A minibinder against the UPF0311 protein E5222_08330

The starting design was a helical minibinder of 66 residues that laid its first helix across strands and loops of the UPF0311 protein E5222_08330 from Erythrobacteraceae, with its second helix resting against one of those loops. All structures and binding outcomes described here were computed by a predictive model rather than measured.

Target sequence: MQRIIIATAAALVLAAPASAQESARERIAEEYPELELVYVSRVNIGAPLTIGETARGNRRLIPITGGSFEGPEMRGEVLPMGWDWQLDRGDGCTQIIADYFLRTDDGAVINIVNAGTLCPPDADGNPRPARTSPVFEPPLGKYEWLGQGGFIGTIGFDPAASEPHVVITVYRAK

Starting binder sequence: DDDDDEERIEAVMFLLQLAFKHYGPKGKEYVKVLAELYKDNPDFQEALKEFLKQYGLPDLLDLLRR

The binder's first helix presented a nonpolar stripe of Ala11, Val12, Phe14, Leu15, Leu18 and Ala19 to a target surface that included Ile45, Pro48, Ile62, Leu118, Phe157 and Pro164. Binder Arg8 and Lys21 made polar contacts at either end, while Tyr30, Val33 and Leu34 of the second helix gathered around target Pro159. Each mutant was compared with the baseline, the best design up to that point.

The first mutant combined Ala19Ile and Lys21Arg. Ala19 had touched target Phe157, while Lys21 had hydrogen-bonded to target Thr94 and the Gly92 backbone. The mutant came out behind in the prediction. Ile19 still met Phe157, and Arg21 traded the backbone bond for a salt bridge with target Asp88. It also approached target Arg60, so repulsion between like charges may have offset the bridge.

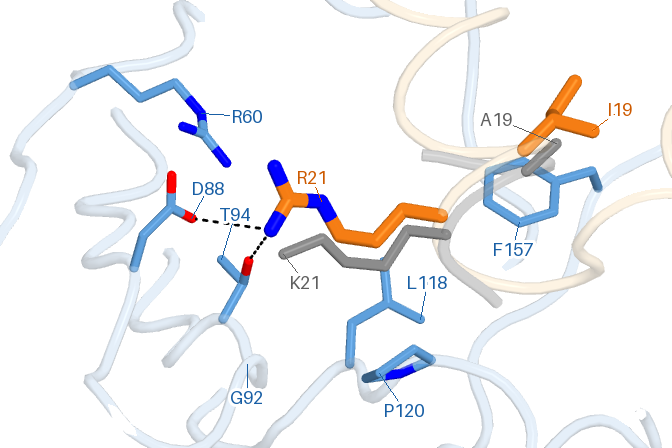
Lys21Arg and Ala19Ile near target Arg60, Asp88 and Phe157, with old side chains gray, new ones orange and target residues blue. The close-ups each come from a single predicted structure, whose polar contacts are dashed; the description keeps to bonds found in a majority of the models.

Lys21Arg was next joined by Tyr23Phe and Leu60Tyr. Tyr23 had rested on target Pro127 and Phe157, whereas binder Leu60 had no lasting target contact. Predicted affinity was lower. Phe23 kept the same partners and Tyr60 found none, which pointed toward Arg21, again near target Arg60 and now lacking the lysine's hydrogen bonds.

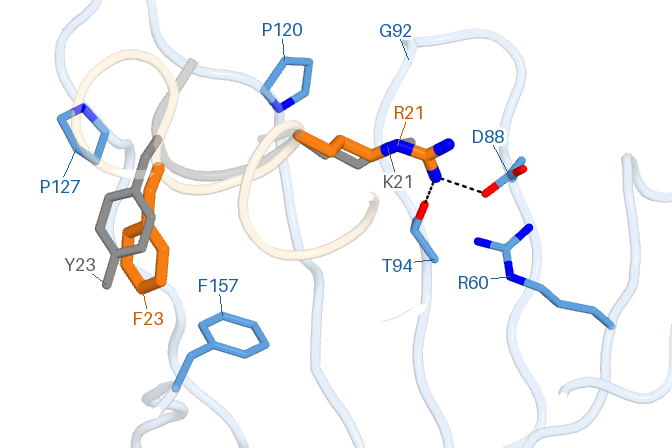
Lys21Arg and Tyr23Phe with target Arg60, Asp88, Pro127 and Phe157.

Ala11Val, Leu15Ala and Val33Leu altered nonpolar contacts. Ala11 had lain against target Gly46 and Pro164, Leu15 against target Ile45, Pro164 and His165, and Val33 against target Pro159. The predicted loss was large, and the binder could not be placed reliably. A cavity at position 15 or crowding at position 11 was a plausible cause.

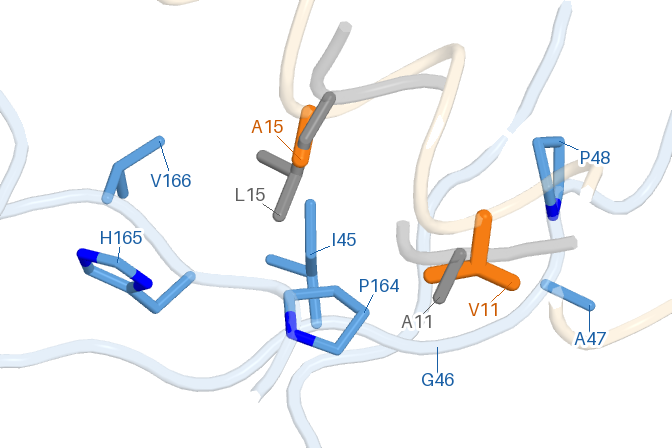
Ala11Val and Leu15Ala with target Ile45, Gly46 and Pro164.

Another mutant paired Leu15Ala with Tyr30Phe and Leu34Phe. Tyr30 and Leu34 had both touched target Pro159, the tyrosine also reaching Phe157. This design was far less likely to bind, by the model, and had no dependable placement. The recurrence of Leu15Ala suggested that the leucine's bulk mattered, although the change was never tested alone.

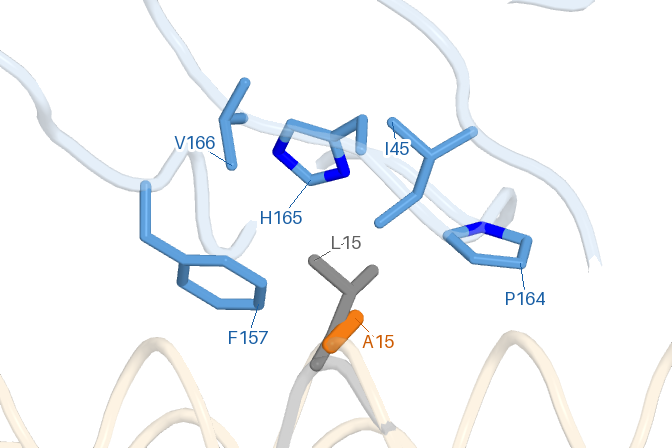
Leu15Ala with target Ile45, Pro164 and His165.

His22Phe, at a histidine that had leaned on target Leu118, was tried with Lys21Arg. The result was a poorer predicted binder. Phe22 spread onto target Cys119 and Pro120, but binder Leu18 left target Leu118 and Phe157, and Arg21 again sat near target Arg60. The new ring may have found its contacts at a neighbor's expense.

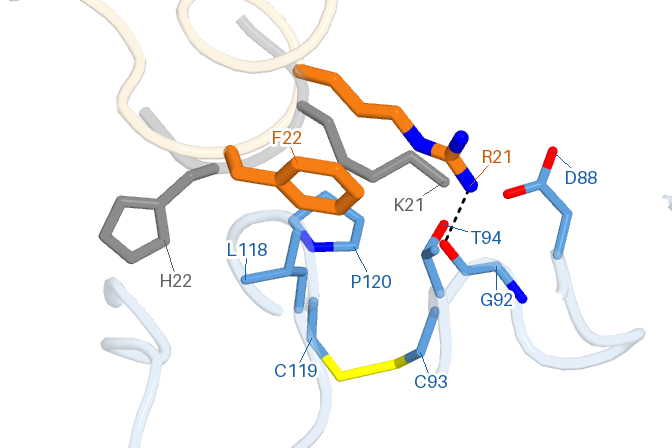
Lys21Arg and His22Phe with target Asp88, Leu118 and Pro120.

Tyr30Gln, also accompanied by Lys21Arg, removed the ring that had covered target Phe157 and Pro159. A predicted loss followed. Gln30 kept only Pro159, and Arg21 bonded to target Asp88 and Thr94 but not Gly92. Arginine had consistently missed that backbone bond and approached a like charge, making it a likely shared liability.

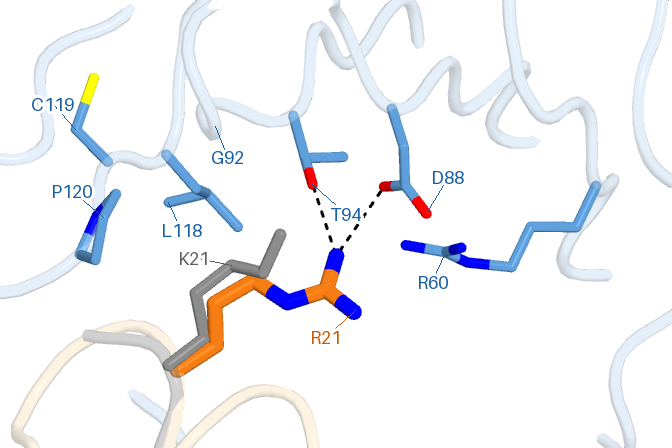
Lys21Arg with target Arg60, Asp88, Gly92 and Thr94.

Ala11Gln, Leu18Val and Tyr30Asn came together. Ala11 had sat against target Gly46 and Pro164, Leu18 had spanned target Leu118 and Phe157, and Tyr30 had shared Phe157. Predicted affinity was much lower, and no trustworthy arrangement emerged. Glutamine may have been too large for the alanine's space, while the shorter replacements may have uncovered Phe157.

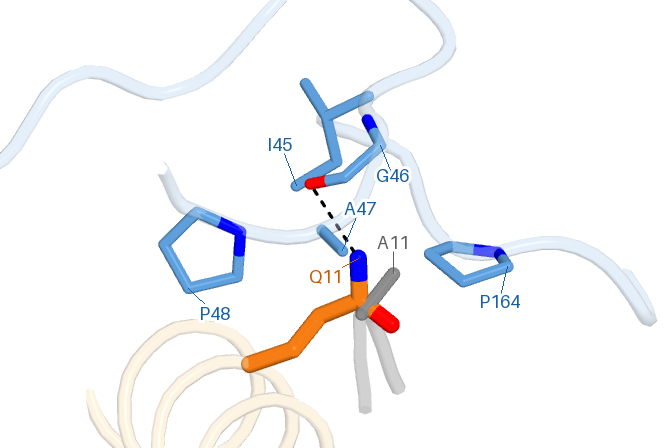
Ala11Gln with target Gly46, Ala47 and Pro164.

Leu15Met and Leu37Met replaced the leucine over target Ile45 and another that had only grazed target residues 159 to 161. The mutant fell behind in the prediction. Met15 exchanged Ile45 for target Phe157 and Met37 reached target Ser162, but Lys21 lost its bond to target Gly92, and Leu18 and Tyr23 shed contacts. The flexible methionines may have seated the first helix differently.

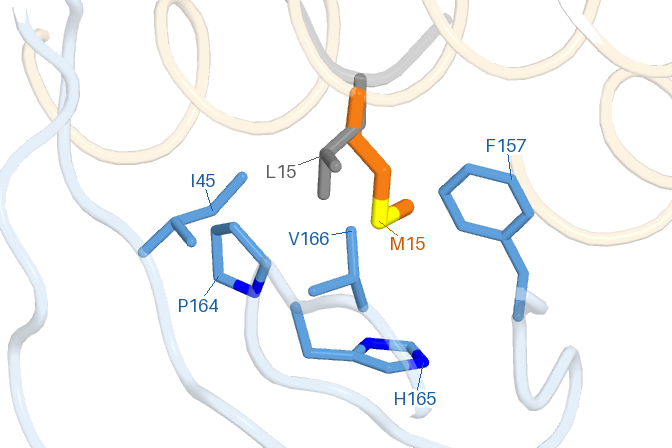
Leu15Met with target Ile45, Phe157 and Pro164.

Ala19Ile returned with Val33Ser and Leu34Tyr, still on the starting design. Ala19 had faced target Phe157, and the other two had flanked target Pro159. This mutant was a better predicted binder and became the baseline. Tyr34 hydrogen-bonded to the backbone of target Ala161, Ser33 hardly reached Pro159, and Ile19 stayed on Phe157. Binder Lys21 and Leu37 gained target Leu118 and Ser162, respectively, although Leu15 left target Ile45. A better fit along the loop may have contributed, but no single change could be credited.

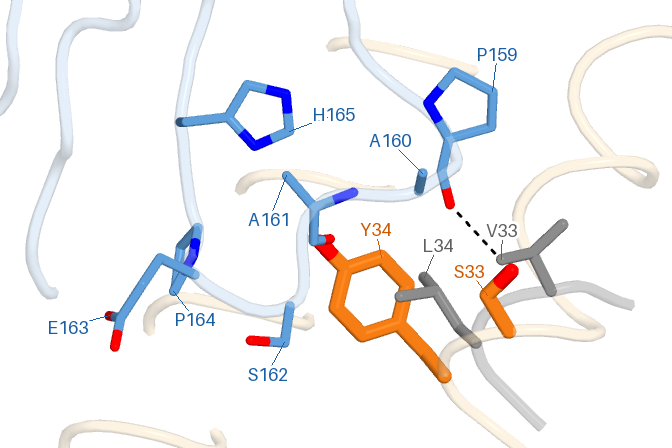
Leu34Tyr and Val33Ser with target Pro159, Ala161 and Ser162.

The new baseline received Arg8Ile, Glu10Tyr and His22Tyr. Arg8 had formed a salt bridge with target Glu163, Glu10 had touched target Ala47 and Pro48, and His22 had met target Leu118 and Phe157. Binding was less likely, by the model. Ile8 only brushed target Pro164, and Tyr10 found no new partner. Tyr22 hydrogen-bonded to target Thr94 while Lys21 lost target Gly92 and Leu118, suggesting that the tyrosine competed with the lysine for space.

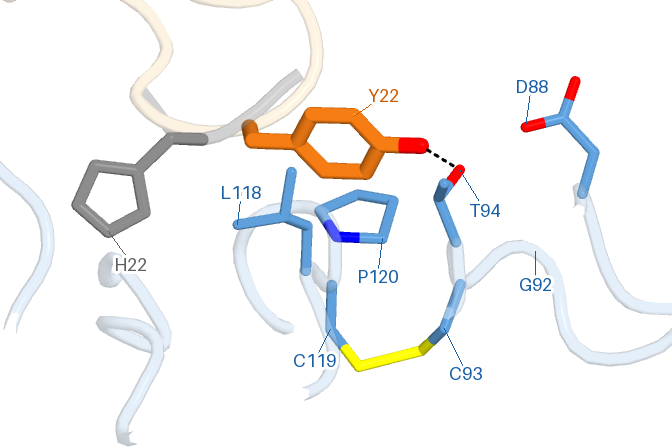
His22Tyr with target Gly92, Thr94 and Leu118.

Val12Trp and Lys21Leu changed a valine on target Pro164 and the lysine bonded to target Gly92 and Thr94. The mutant came out far behind in the prediction. Trp12 extended across target residues 162 to 164, but Leu21 touched only target Pro120, and Glu10, Leu18 and Tyr23 all lost contacts. Added nonpolar surface apparently could not replace the lysine's hydrogen bonds, and the tryptophan may also have displaced the helix.

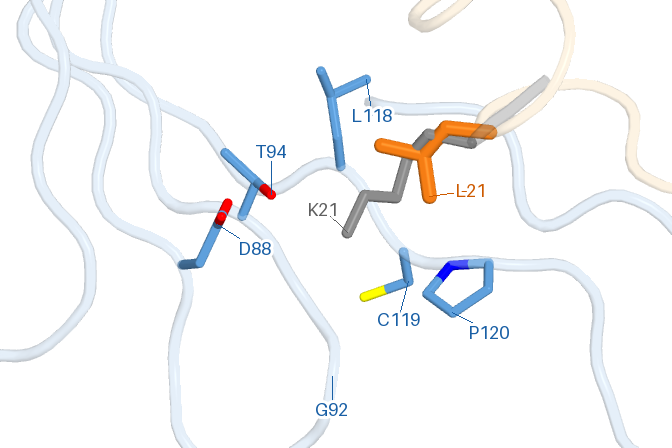
Lys21Leu with target Gly92, Thr94 and Pro120.

Arg8Leu and Phe14Leu replaced the partner of target Glu163 and the ring lying on target Pro48, Arg60 and Ile62. Predicted affinity was higher, and both changes entered the baseline. Leu8 settled on target Pro164, Leu14 retained the ring's partners, and Leu15 regained target Ile45. Binder Glu7 and His22 also reached target Ala47 and Pro127, respectively. The salt bridge seemed dispensable here, perhaps because the leucines together let the helix sit more snugly.

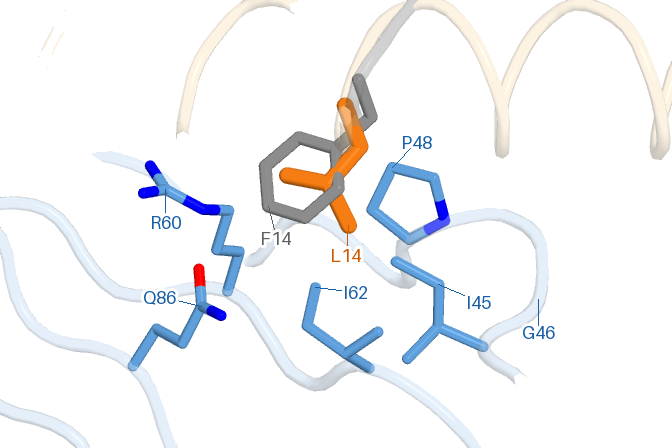
Phe14Leu with target Pro48, Arg60 and Ile62.

Leu14Phe then put the ring back on that patch, alongside Val12Ala and Tyr38Phe. Val12 had pressed on target Pro164, and Tyr38 had skimmed target Ser162. The outcome was a predicted loss. Phe14 added no partners, Ala12 scarcely reached Pro164, and Phe38 made no stable contact. This was consistent with a preference for leucine at position 14, though trimming the valine could equally have been responsible.

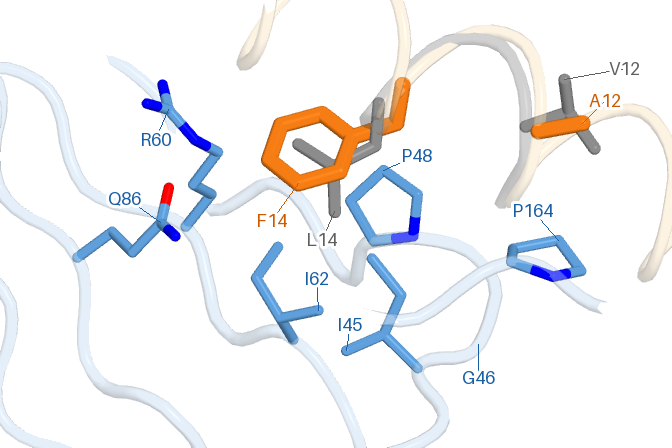
Leu14Phe and Val12Ala with target Pro48, Ile62 and Pro164.

Glu10Lys, Ser33Pro and Tyr34Glu followed. In the baseline, Glu10 touched target Ala47, while Ser33 and Tyr34 lay against target Ala161, with the serine now supplying the backbone hydrogen bond. The mutant was a much poorer predicted binder. Lys10 kept Ala47, but Pro33 and Glu34 disengaged, and Val12, Leu14 and Leu15 lost contacts. Proline, which cannot donate a hydrogen bond, may have distorted the second helix, and glutamate offered no ring to cover the loop.

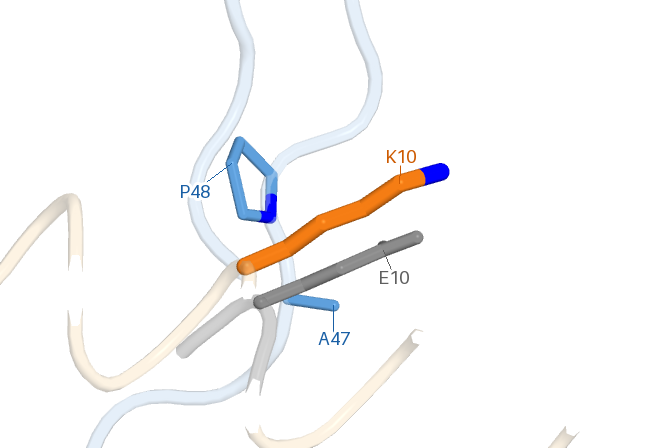
Glu10Lys with target Ala47 and Pro48.

Val12Leu and Lys21Ile altered the valine on target Pro164 and the lysine, which now bonded to target Gly92 and lay along Leu118 and Cys119. Predicted affinity fell steeply. Leu12 kept Pro164, but Ile21 retained only Leu118. As with leucine at position 21, the missing hydrogen bond donor was a likely cause, although both mutants had also enlarged residue 12.

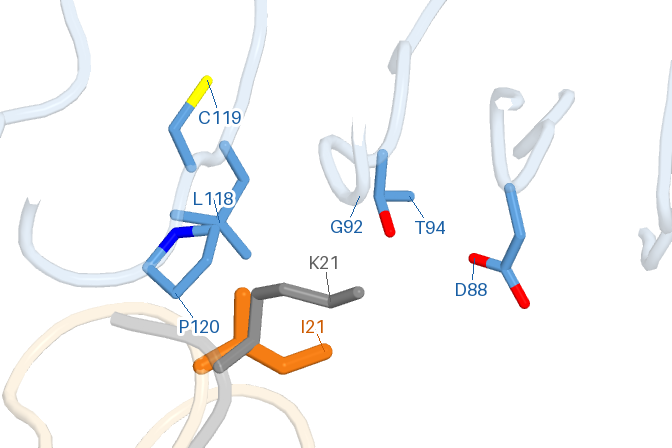
Lys21Ile with target Gly92, Leu118 and Cys119.

Asp3Glu, His22Phe and Ser33Val were made together. Asp3 had no regular target partner, His22 had touched target Leu118, Pro127 and Phe157, and Ser33 had bonded to target Ala161. By the model, this mutant was far less likely to bind. Val33 lost the hydrogen bond, and Phe22 shifted toward target Cys119 and Pro120. Binder Leu18 left target Leu118 and Phe157, just as in the earlier His22Phe mutant, suggesting that this ring disturbed the central packing.

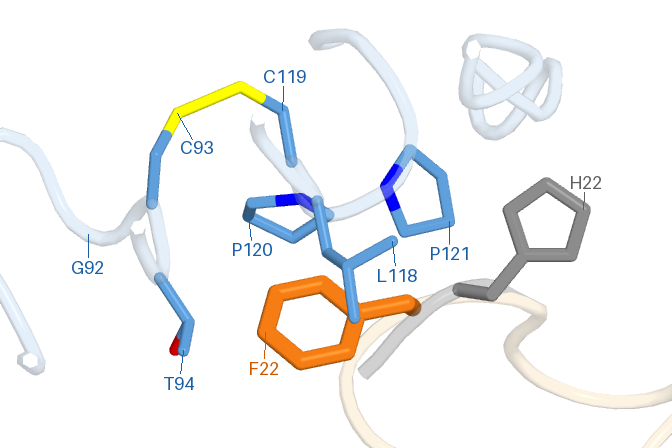
His22Phe with target Leu118, Cys119 and Pro120.

The best design overall carried Arg8Leu, Phe14Leu, Ala19Ile, Val33Ser and Leu34Tyr. It was a far better predicted binder than the starting design, and its interface was modelled with confidence.

Final binder sequence: DDDDDEELIEAVMLLLQLIFKHYGPKGKEYVKSYAELYKDNPDFQEALKEFLKQYGLPDLLDLLRR

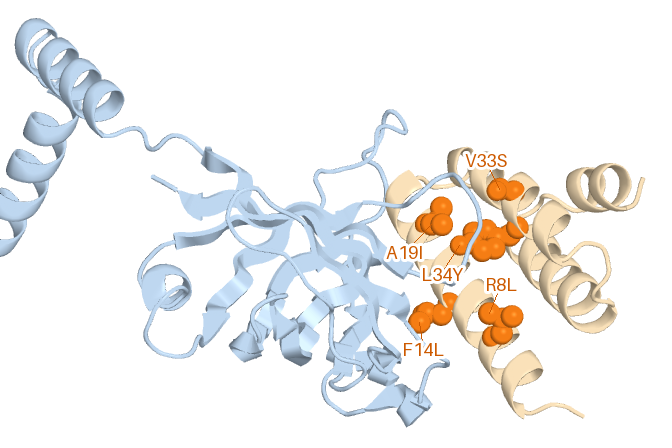
The final complex, with the target pale blue, the binder pale orange and side chains that differ from the start as orange spheres.

Against this target, the predictions favored a first helix with moderately sized aliphatic side chains. Binder Leu8, a small Ala11 and Val12 surrounded target Pro164, Leu14 covered target Pro48 and Ile62, Leu15 reached target Ile45, and Leu18 and Ile19 shared target Phe157. At binder position 21 they favored lysine, able both to lie along target Leu118 and to bond to the Gly92 backbone, with histidine beside it. On the second helix they favored Tyr30 over target residues 157 to 159, and the hydroxyl-bearing Ser33 and Tyr34 at target Ala161.

The choices to avoid, inferred from mutants with several changes each, were arginine or aliphatic residues at binder position 21, phenylalanine or tyrosine at 22, added bulk at 11, a different size at 12, shorter side chains at 15, 18 or 30, and loss of the hydrogen bond donors at 33 and 34. New contacts generally brought no predicted gain when they came at the cost of the central packing or the lysine's backbone bond.